The binder covers a mixed surface on a bacterial DUF4440 domain-containing protein: a proline-rich loop, hydrophobic side chains from neighbouring helices, and some strand residues. The binder itself is a helical minibinder of 69 residues. All structures and binding outcomes here come from computation, and none has been tested at the bench.

Target: MKFVIAVLLVFSTTAYGSYTTDEAEIIALLEKESTSWRQGDLEAHAECWNIQPYSRILVSEVNGTVRDIPPQIMVSPPPGAAGQGGTFEHSDYRFSVVGDSAWVSHHEVATASDGDKTYSYEIRLLERFNNEWKLVGQSIHIYDYGWDEGLMMPD

Starting binder: NDSDEEIARLLRRLLAKARKGDDDDEILDYVKSFSEEEKKELLSFLKIFAGDNPTEEDIVSFAQTMAAI

Predicted complex (target, then binder):
């Protein structure tokens, strides 16, 4: 009498950081927007935005100053404002996508062309127009590296 | 045009200081070293973004903000 032992291998797969189609499209838009700004590709940068009457861009600085940026800068920046070079890394995405409306938060490490780094968390506000995601608002929260231990920051 | 090129030159210099981490007072001192014509062009340009009566401090604020983007 031969016993056949069937070993059932159960693989516990955690959900990897795969994104929905909408989330992937939004990430690609944000990469394009940050890349084109640094390259001085003003047409590509402006294509990332659809400025609306309710659009708003806020920057919170380390010293507690809050700056209210005219949103038109994103589609018609002053001469020399864009194209400064450098690199960036976006990470730590969190999404809320409901129909044609979304907001996302993420971390950014921006490295200037001389190697200096700036650290921020950002909220991006998006809407879908003609089946394309566009930015309609932004909030940038710049901070000093070495935040309080109550806020976990990956290295 | 020549005005756009001059504004771009001034902004690149301001942004370089802001990105090197100069504080508001250091950048303000740098702005104060500009010629009166240079300051006039920057302040006139800033009316588009900062309202009717921009100040030298508004130039500093704008430079710090653009450097953060």
């Amino acid at each position: 009498m031969k016993f056949v032992i069937a070993v059932l291998l159960v693989f516990s797969t955690t959900a990897y950081g795969s994104y929905t189609t909408d989330e992937a499209e939004i990430i690609a838009l944000l990469e394009k927007e940050s890349t084109s700004w640094r390259q001085g590709d003003l047409e590509a940068h402006a294509e990332c935005w659809n400025i609306q009457p309710y659009s708003r861009i806020l920057v919170s600085e380390v010293n507690g100053t809050v700056r209210d940026i005219p949103p038109q800068i994103m589609v018609s920046p002053p001469p020399g404002a864009a194209g400064q070079g450098g690199t960036f890394e976006h990470s730590d995405y969190r999404f809320s996508v409901v129909g044609d409306s979304a907001w996302v938060s993420h971390h950014e490490v921006a490295t200037a062309s001389d190697g200096d780094k700036t650290y921020s968390y950002e909220i991006r506000l998006l809407e879908r127009f003609n089946n394309e995601w566009k930015l309609v608002g932004q909030s940038i929260h710049i901070y000093d590296y070495g935040w309080d231990e109550g806020l976990m920051m990956p290295d | 045009n020549d005005s756009d090129e001059e504004i771009a030159r001034l902004l690149r210099r301001l942004l370089a200081k802001a990105r090197k981490g100069d504080d508001d007072d250091e950048i303000l001192d740098y702005v104060k070293s500009f010629s009166e014509e240079e300051k006039k062009e920057l302040l006139s340009f800033l009316k588009i973004f900062a309202g009717d009566n921009p100040t030298e401090e508004d130039i500093v604020s704008f430079a710090q903000t653009m450097a953060a983007i």

At the start, binder helix 1 lies along the target's P78, P79 and A81. Helix 3 meets target P70, I73, P78 and P79, while helix 4 and the tail reach target W37, V59, I69, I73 and P78. Each mutant is built on, and compared with, the best design so far, the incumbent.

## Mutant 1: T65→G

For the T65→G variant, we'd expect stronger binding than the starting design's. The threonine in helix 4 packs against target I69, whereas glycine only grazes V59, R67 and I69. Elsewhere, binder D24 gains a salt bridge to target R67, and the binder's last residue, I69, picks up target M74. Removing the side chain may let the helix settle closer. G65 is carried forward.

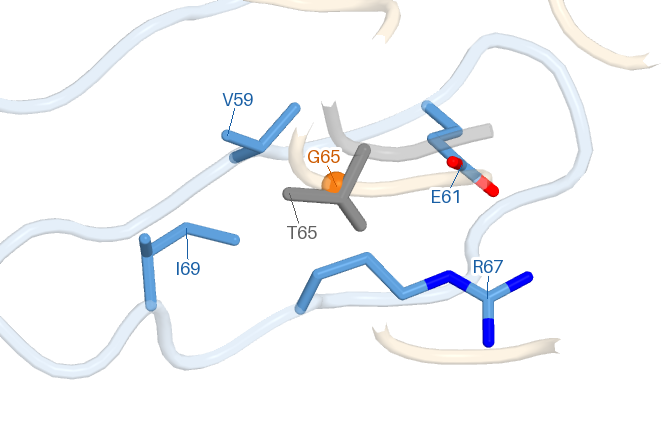
T65→G beside target V59, E61, R67 and I69, with the old side chain in gray, the new one in orange and target residues in blue. The close-ups each come from a single predicted structure, whose polar contacts are dashed; the description keeps to bonds found in a majority of the models.

## Mutant 2: D4→E/F62→W

D4→E/F62→W probably makes no difference to predicted binding. Glutamate in helix 1 rests on target P79 just as aspartate does. In helix 4, tryptophan keeps the phenylalanine's contacts with target I73 and P78 and adds P70. There seems to be room for the larger ring, but the pair earns nothing, so the incumbent stays.

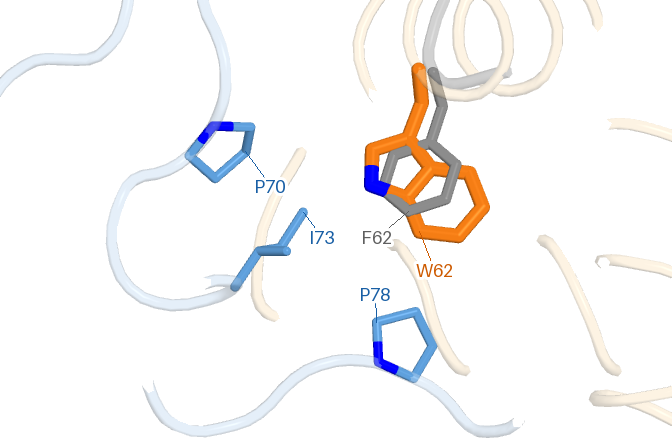
F62→W with target P70, I73 and P78.

## Mutant 3: D4→S/I69→H

With D4→S/I69→H, the predicted hold on the target is looser. Serine hardly reaches target P79. Histidine keeps target W37 and M74 and hydrogen-bonds to E33 and H45, but loses target I69, and binder S61 loses its hydrogen bond to target R67. The new bonds may not repay the cost of stripping water from a polar ring, though the serine could also be responsible.

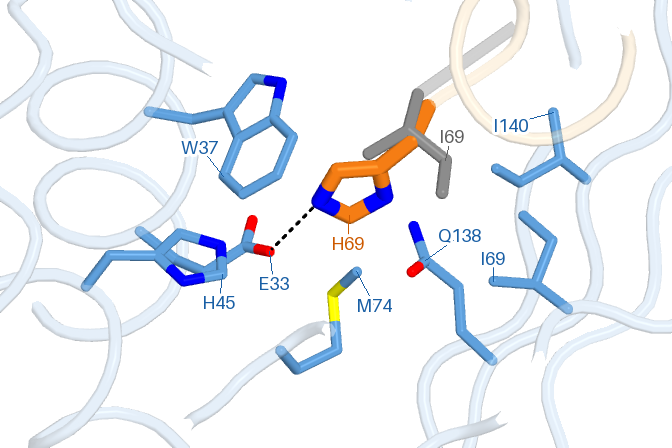
Binder I69→H among target E33, W37, H45, I69, M74, Q138 and I140.

## Mutant 4: D4→W/F45→L

We'd expect the D4→W/F45→L variant to bind on par with the incumbent. Tryptophan takes over the contact with target P79. Leucine in helix 3 holds target P78 but lets go of P79, while binder L11 gains target G80 and binder F49 gains P78. The packing around the loop appears merely redistributed, and neither mutation is kept.

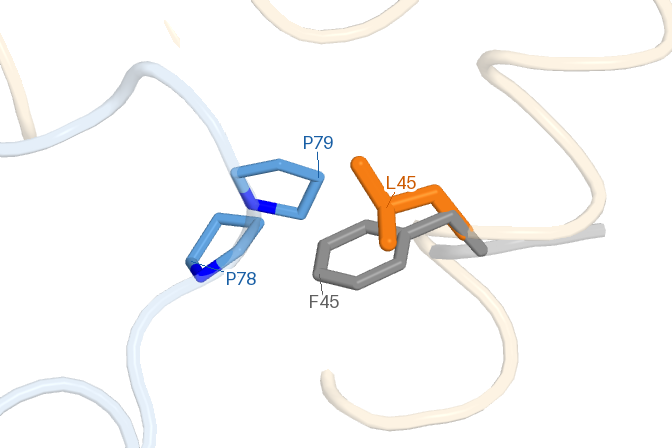
F45→L next to target P78 and P79.

## Mutant 5: L15→M/Q64→F

L15→M/Q64→F is predicted to improve binding. Methionine in helix 1 sits on target A81, as leucine does. In helix 4, glutamine touches only target R67, but phenylalanine spans E61 and R67, whose long side chains offer carbon surface for a ring to lie on. That may offset losing binder S61's hydrogen bond to R67 and the contact between the two chains' I69 residues. The credit can't be divided here, and both mutations join the incumbent.

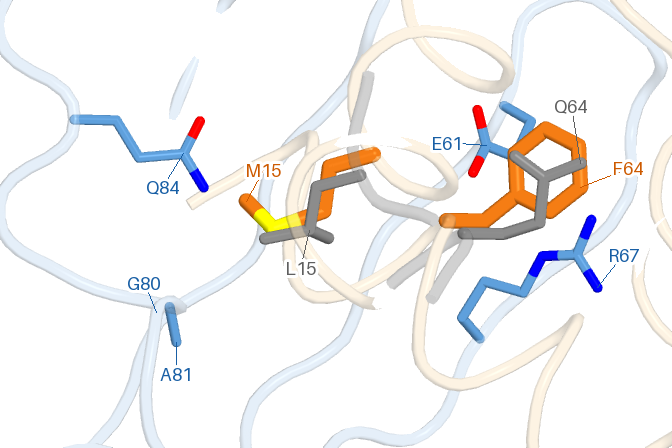
L15→M/Q64→F with target E61, R67, G80, A81 and Q84.

## Mutant 6: F49→S/M66→E

Under F49→S/M66→E, the modelled grip is far looser. Serine retains target P70 and I73 but loses Q72, and has much less surface to bury than a ring. Methionine in helix 4 packs against target W37 and I73; glutamate just brushes these, along with I69 and A81. Both a lost ring and a charge in a greasy patch are plausible causes.

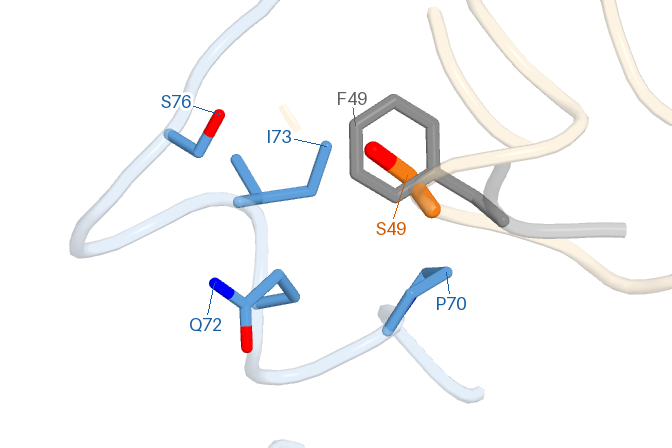
F49→S near target P70, Q72, I73 and S76.

## Mutant 7: M15→S/D24→Q

For M15→S/D24→Q, we'd expect much weaker binding than the incumbent's. Serine swaps packing on target A81 for a hydrogen bond to Q84, and binder L11 also loses A81, although binder M66 gains it. In helix 2, neutral glutamine cannot keep aspartate's salt bridge and scarcely meets target R67. Two separate anchors seem to be weakened at once.

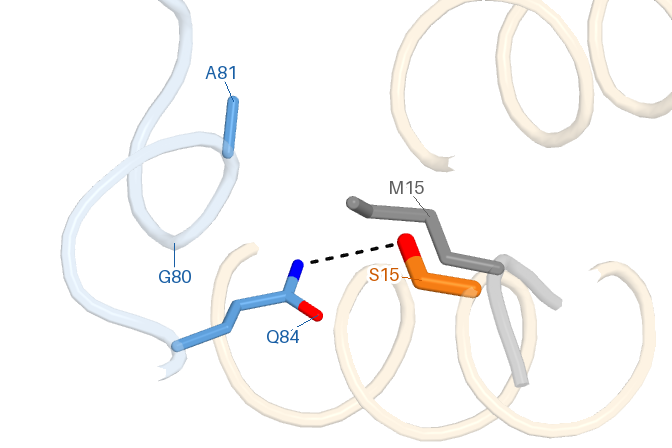
M15→S beside target G80, A81 and Q84.

## Mutant 8: F64→N

F64→N is expected to impair binding. Asparagine still touches target R67 but no longer covers E61, and binder F49 loses target Q72. Binder S61 recovers its hydrogen bond to R67, apparently without making up the difference. As a single mutation, this suggests that the broad ring at 64 contributes in its own right.

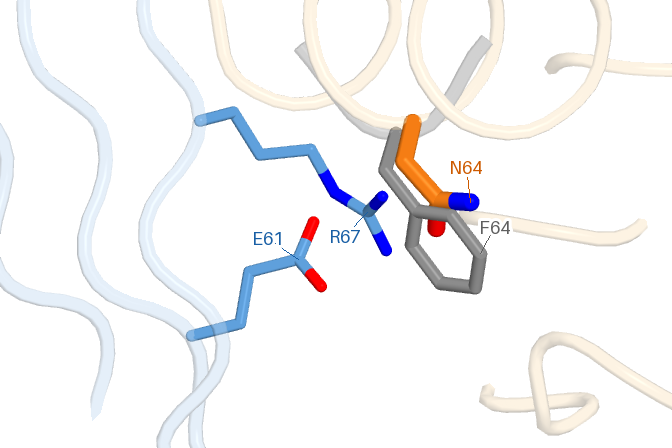
F64→N with target E61 and R67.

## Mutant 9: D4→W

D4→W on its own is predicted to loosen the hold. Both side chains pack against target P79, so the contacts don't explain the drop. The same mutation appears in mutant 4 without a net penalty, but there it has a partner and a different background. D4 stays.

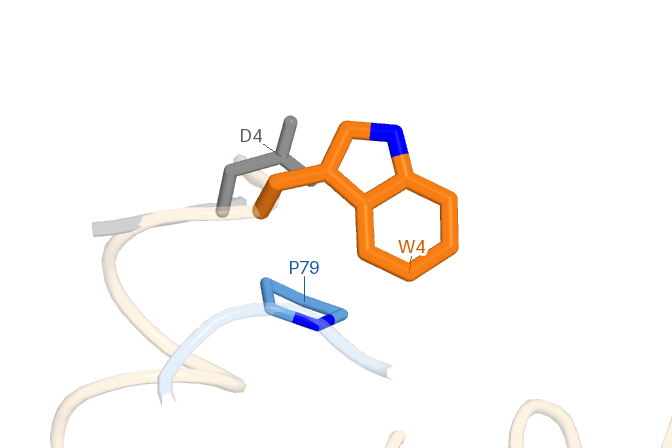
D4→W at target P79.

## Mutant 10: F64→R

We'd expect the F64→R variant to bind more weakly than the incumbent. Arginine packs against target E61 and R67, as the ring does, and adds a salt bridge to E61; binder S61's hydrogen bond to R67 also returns. However, the new positive charge lies close to R67's own. Repulsion may outweigh the gains, and an uncharged ring avoids that conflict.

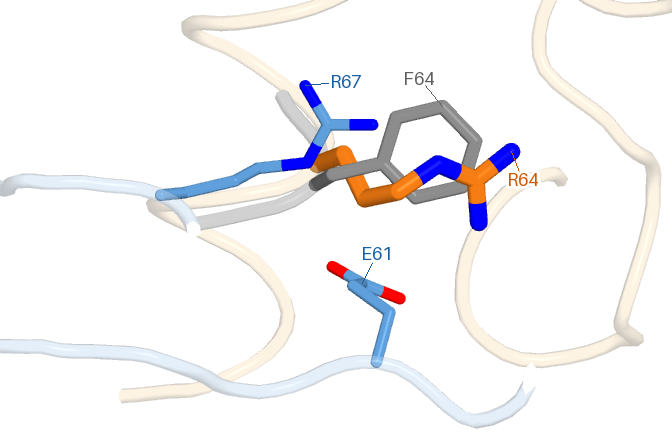
F64→R alongside target E61 and R67.

## Mutant 11: F49→Y/M66→L

F49→Y/M66→L is predicted to strengthen binding. Tyrosine keeps target P70 and I73, exchanges Q72 for P78, and hydrogen-bonds to the backbone of S76. Leucine keeps target I73 and trades W37 for P78 and A81, while binder L11 loses A81. Both positions retain hydrophobic bulk, so the new polar bond supplements the packing, which may be why the pair works. Both mutations are carried forward.

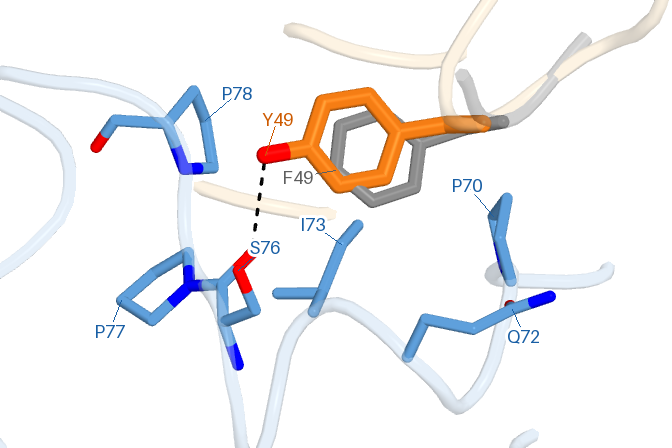
F49→Y among target P70, Q72, I73, S76, P77 and P78.

## Mutant 12: G65→A

After G65→A, the computed hold is looser. Alanine packs against target I69, which glycine only skims, and it normally suits a helix better too. Yet threonine and alanine both make this contact and both trail glycine. The likely reading is that even a methyl group here hinders the helix's approach to the target.

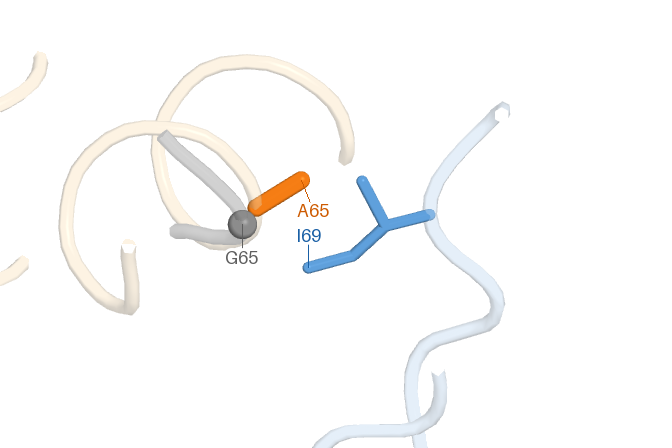
G65→A against target I69.

## Mutant 13: F45→T/I69→L

For F45→T/I69→L, we'd expect binding to beat the incumbent's. By now binder F45 has no consistent target contact, and threonine only brushes P78. Leucine at the tail meets target W37 and M74, just as isoleucine does, and binder L66 loses target P78. The contacts offer no clear reason for the gain, though leucine's shape may fit better. This becomes the incumbent.

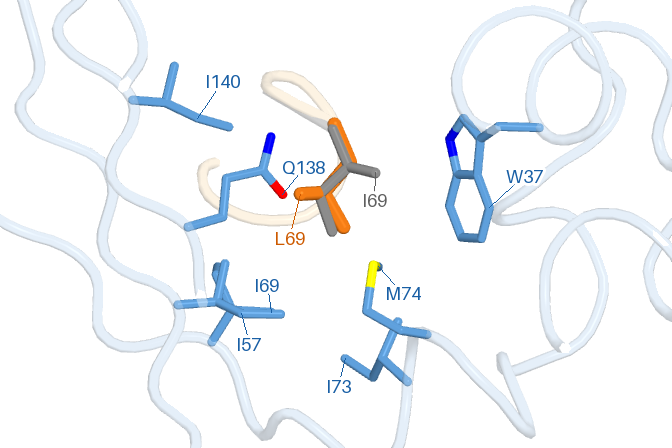
Binder I69→L among target W37, I57, I69, I73, M74, Q138 and I140.

## Mutant 14: A50→L/E56→L

A50→L/E56→L probably leaves predicted binding unchanged. These positions, in helices 3 and 4, make no lasting contact with the target before or after. Binder R12, L46 and S61 gain contacts with target G80, P78 and R67 respectively, to no net effect. Extra hydrophobic bulk away from the interface seems to buy nothing, and the incumbent stands.

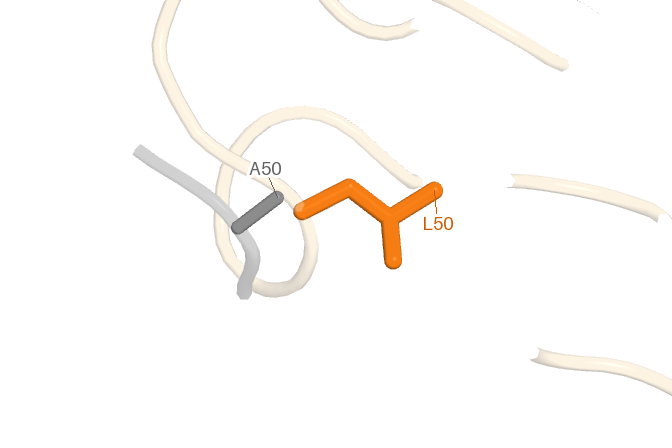
A50→L, with no target residue near enough to be drawn.

## Mutant 15: A8→L/Y49→F

With A8→L/Y49→F, the predicted grip is much looser. Phenylalanine keeps the packing on target P70, I73 and P78 but has no hydroxyl for the S76 backbone. Leucine in helix 1 extends alanine's contact with target P79 to G80. Binder R12 gains packing and a backbone hydrogen bond at G80, while binder D4 loses P79. The missing hydroxyl, a helix shifted by the added bulk, or both could account for the drop.

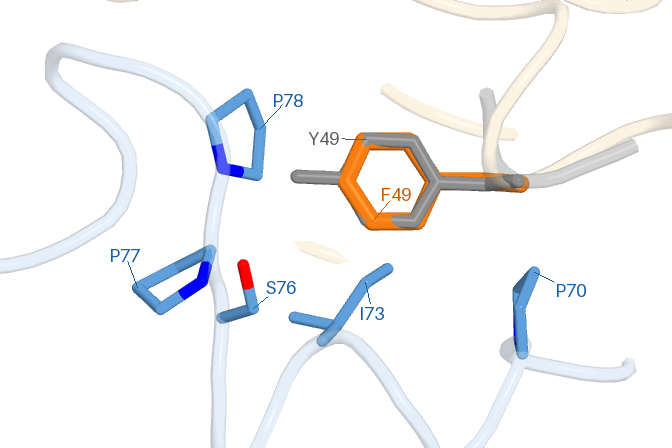
Y49→F with target P70, I73, S76, P77 and P78.

## Mutant 16: A8→H/M15→R

We'd expect the A8→H/M15→R variant to bind far more weakly than the incumbent. Histidine reaches target G80 as well as P79. Arginine keeps target A81, adds packing on Q84, and hydrogen-bonds to Q84 and the G80 and A81 backbone, but binder L66 loses target I73. Larger side chains may wedge the binder away from the loop despite the added contacts, though neither mutation is tested alone.

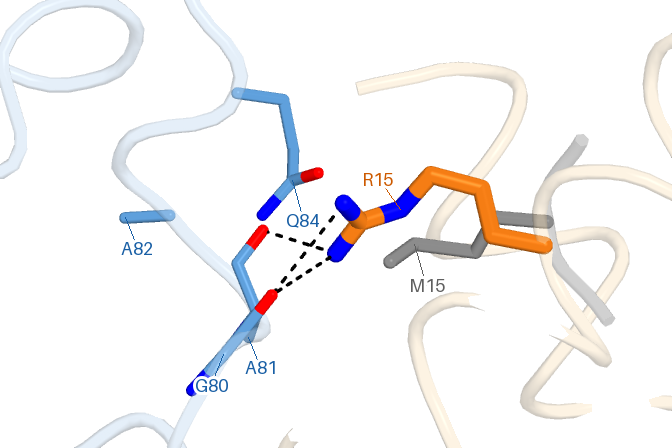
M15→R beside target G80, A81, A82 and Q84.

## Mutant 17: F64→M/L66→R

F64→M/L66→R is expected to impair binding severely. Methionine keeps target R67 but loses E61. Arginine keeps target I73 and exchanges A81 for W37, bringing a charge into the hydrophobic patch. Binder A68 loses target V59 and binder L69 moves from W37 to I140, while binder Y49 gains target P77. Together the mutations appear to unseat the end of helix 4.

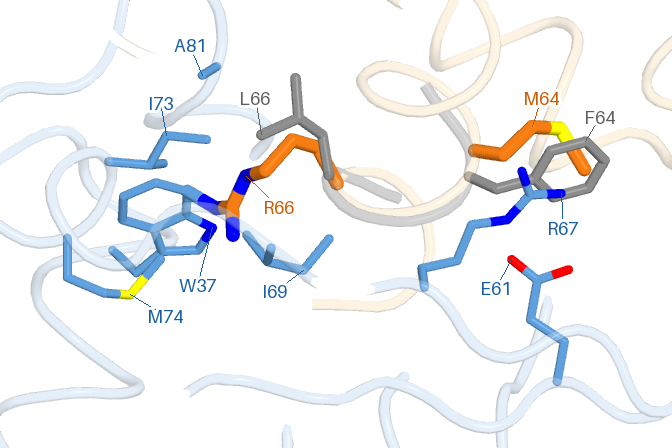
F64→M/L66→R with target W37, E61, R67, I69, I73, M74 and A81.

## What the target wants from a binder

The best design overall is mutant 13, carrying L15→M/F45→T/F49→Y/Q64→F/T65→G/M66→L/I69→L. It is predicted to bind far better than the starting design, and its modelled interface is confident.

Final binder: NDSDEEIARLLRRLMAKARKGDDDDEILDYVKSFSEEEKKELLSTLKIYAGDNPTEEDIVSFAFGLAAL

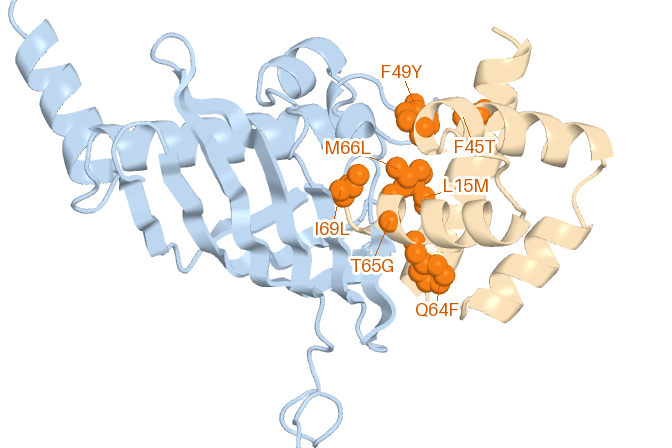
The whole final complex, with the target in pale blue, the binder in pale orange and the side chains that differ from the start as orange spheres.

The predictions favor hydrophobic cover for target I73, P78 and A81, supplied by binder L11, M15, Y49, F62 and L66, with Y49 also bonding to the target's S76 backbone. At the far end, they favor binder L69 on target W37 and M74, with binder A68 resting on V59. Charges sit around the edge: binder D24 pairs with target R67, and binder K20, never mutated, pairs with D114 and D116.

Single mutations give the clearest guidance: an uncharged aromatic ring at binder 64 across target E61 and R67, glycine at 65 facing target I69, and aspartate over tryptophan at 4. Paired mutations suggest, less certainly, keeping binder 8 small against target P79, and avoiding charge at 66, polar replacements at 15 and 69, and loss of the ring at 49 or the acid at 24. Throughout, the predictions favor a close fit over extra hydrogen bonds that come at the expense of packing.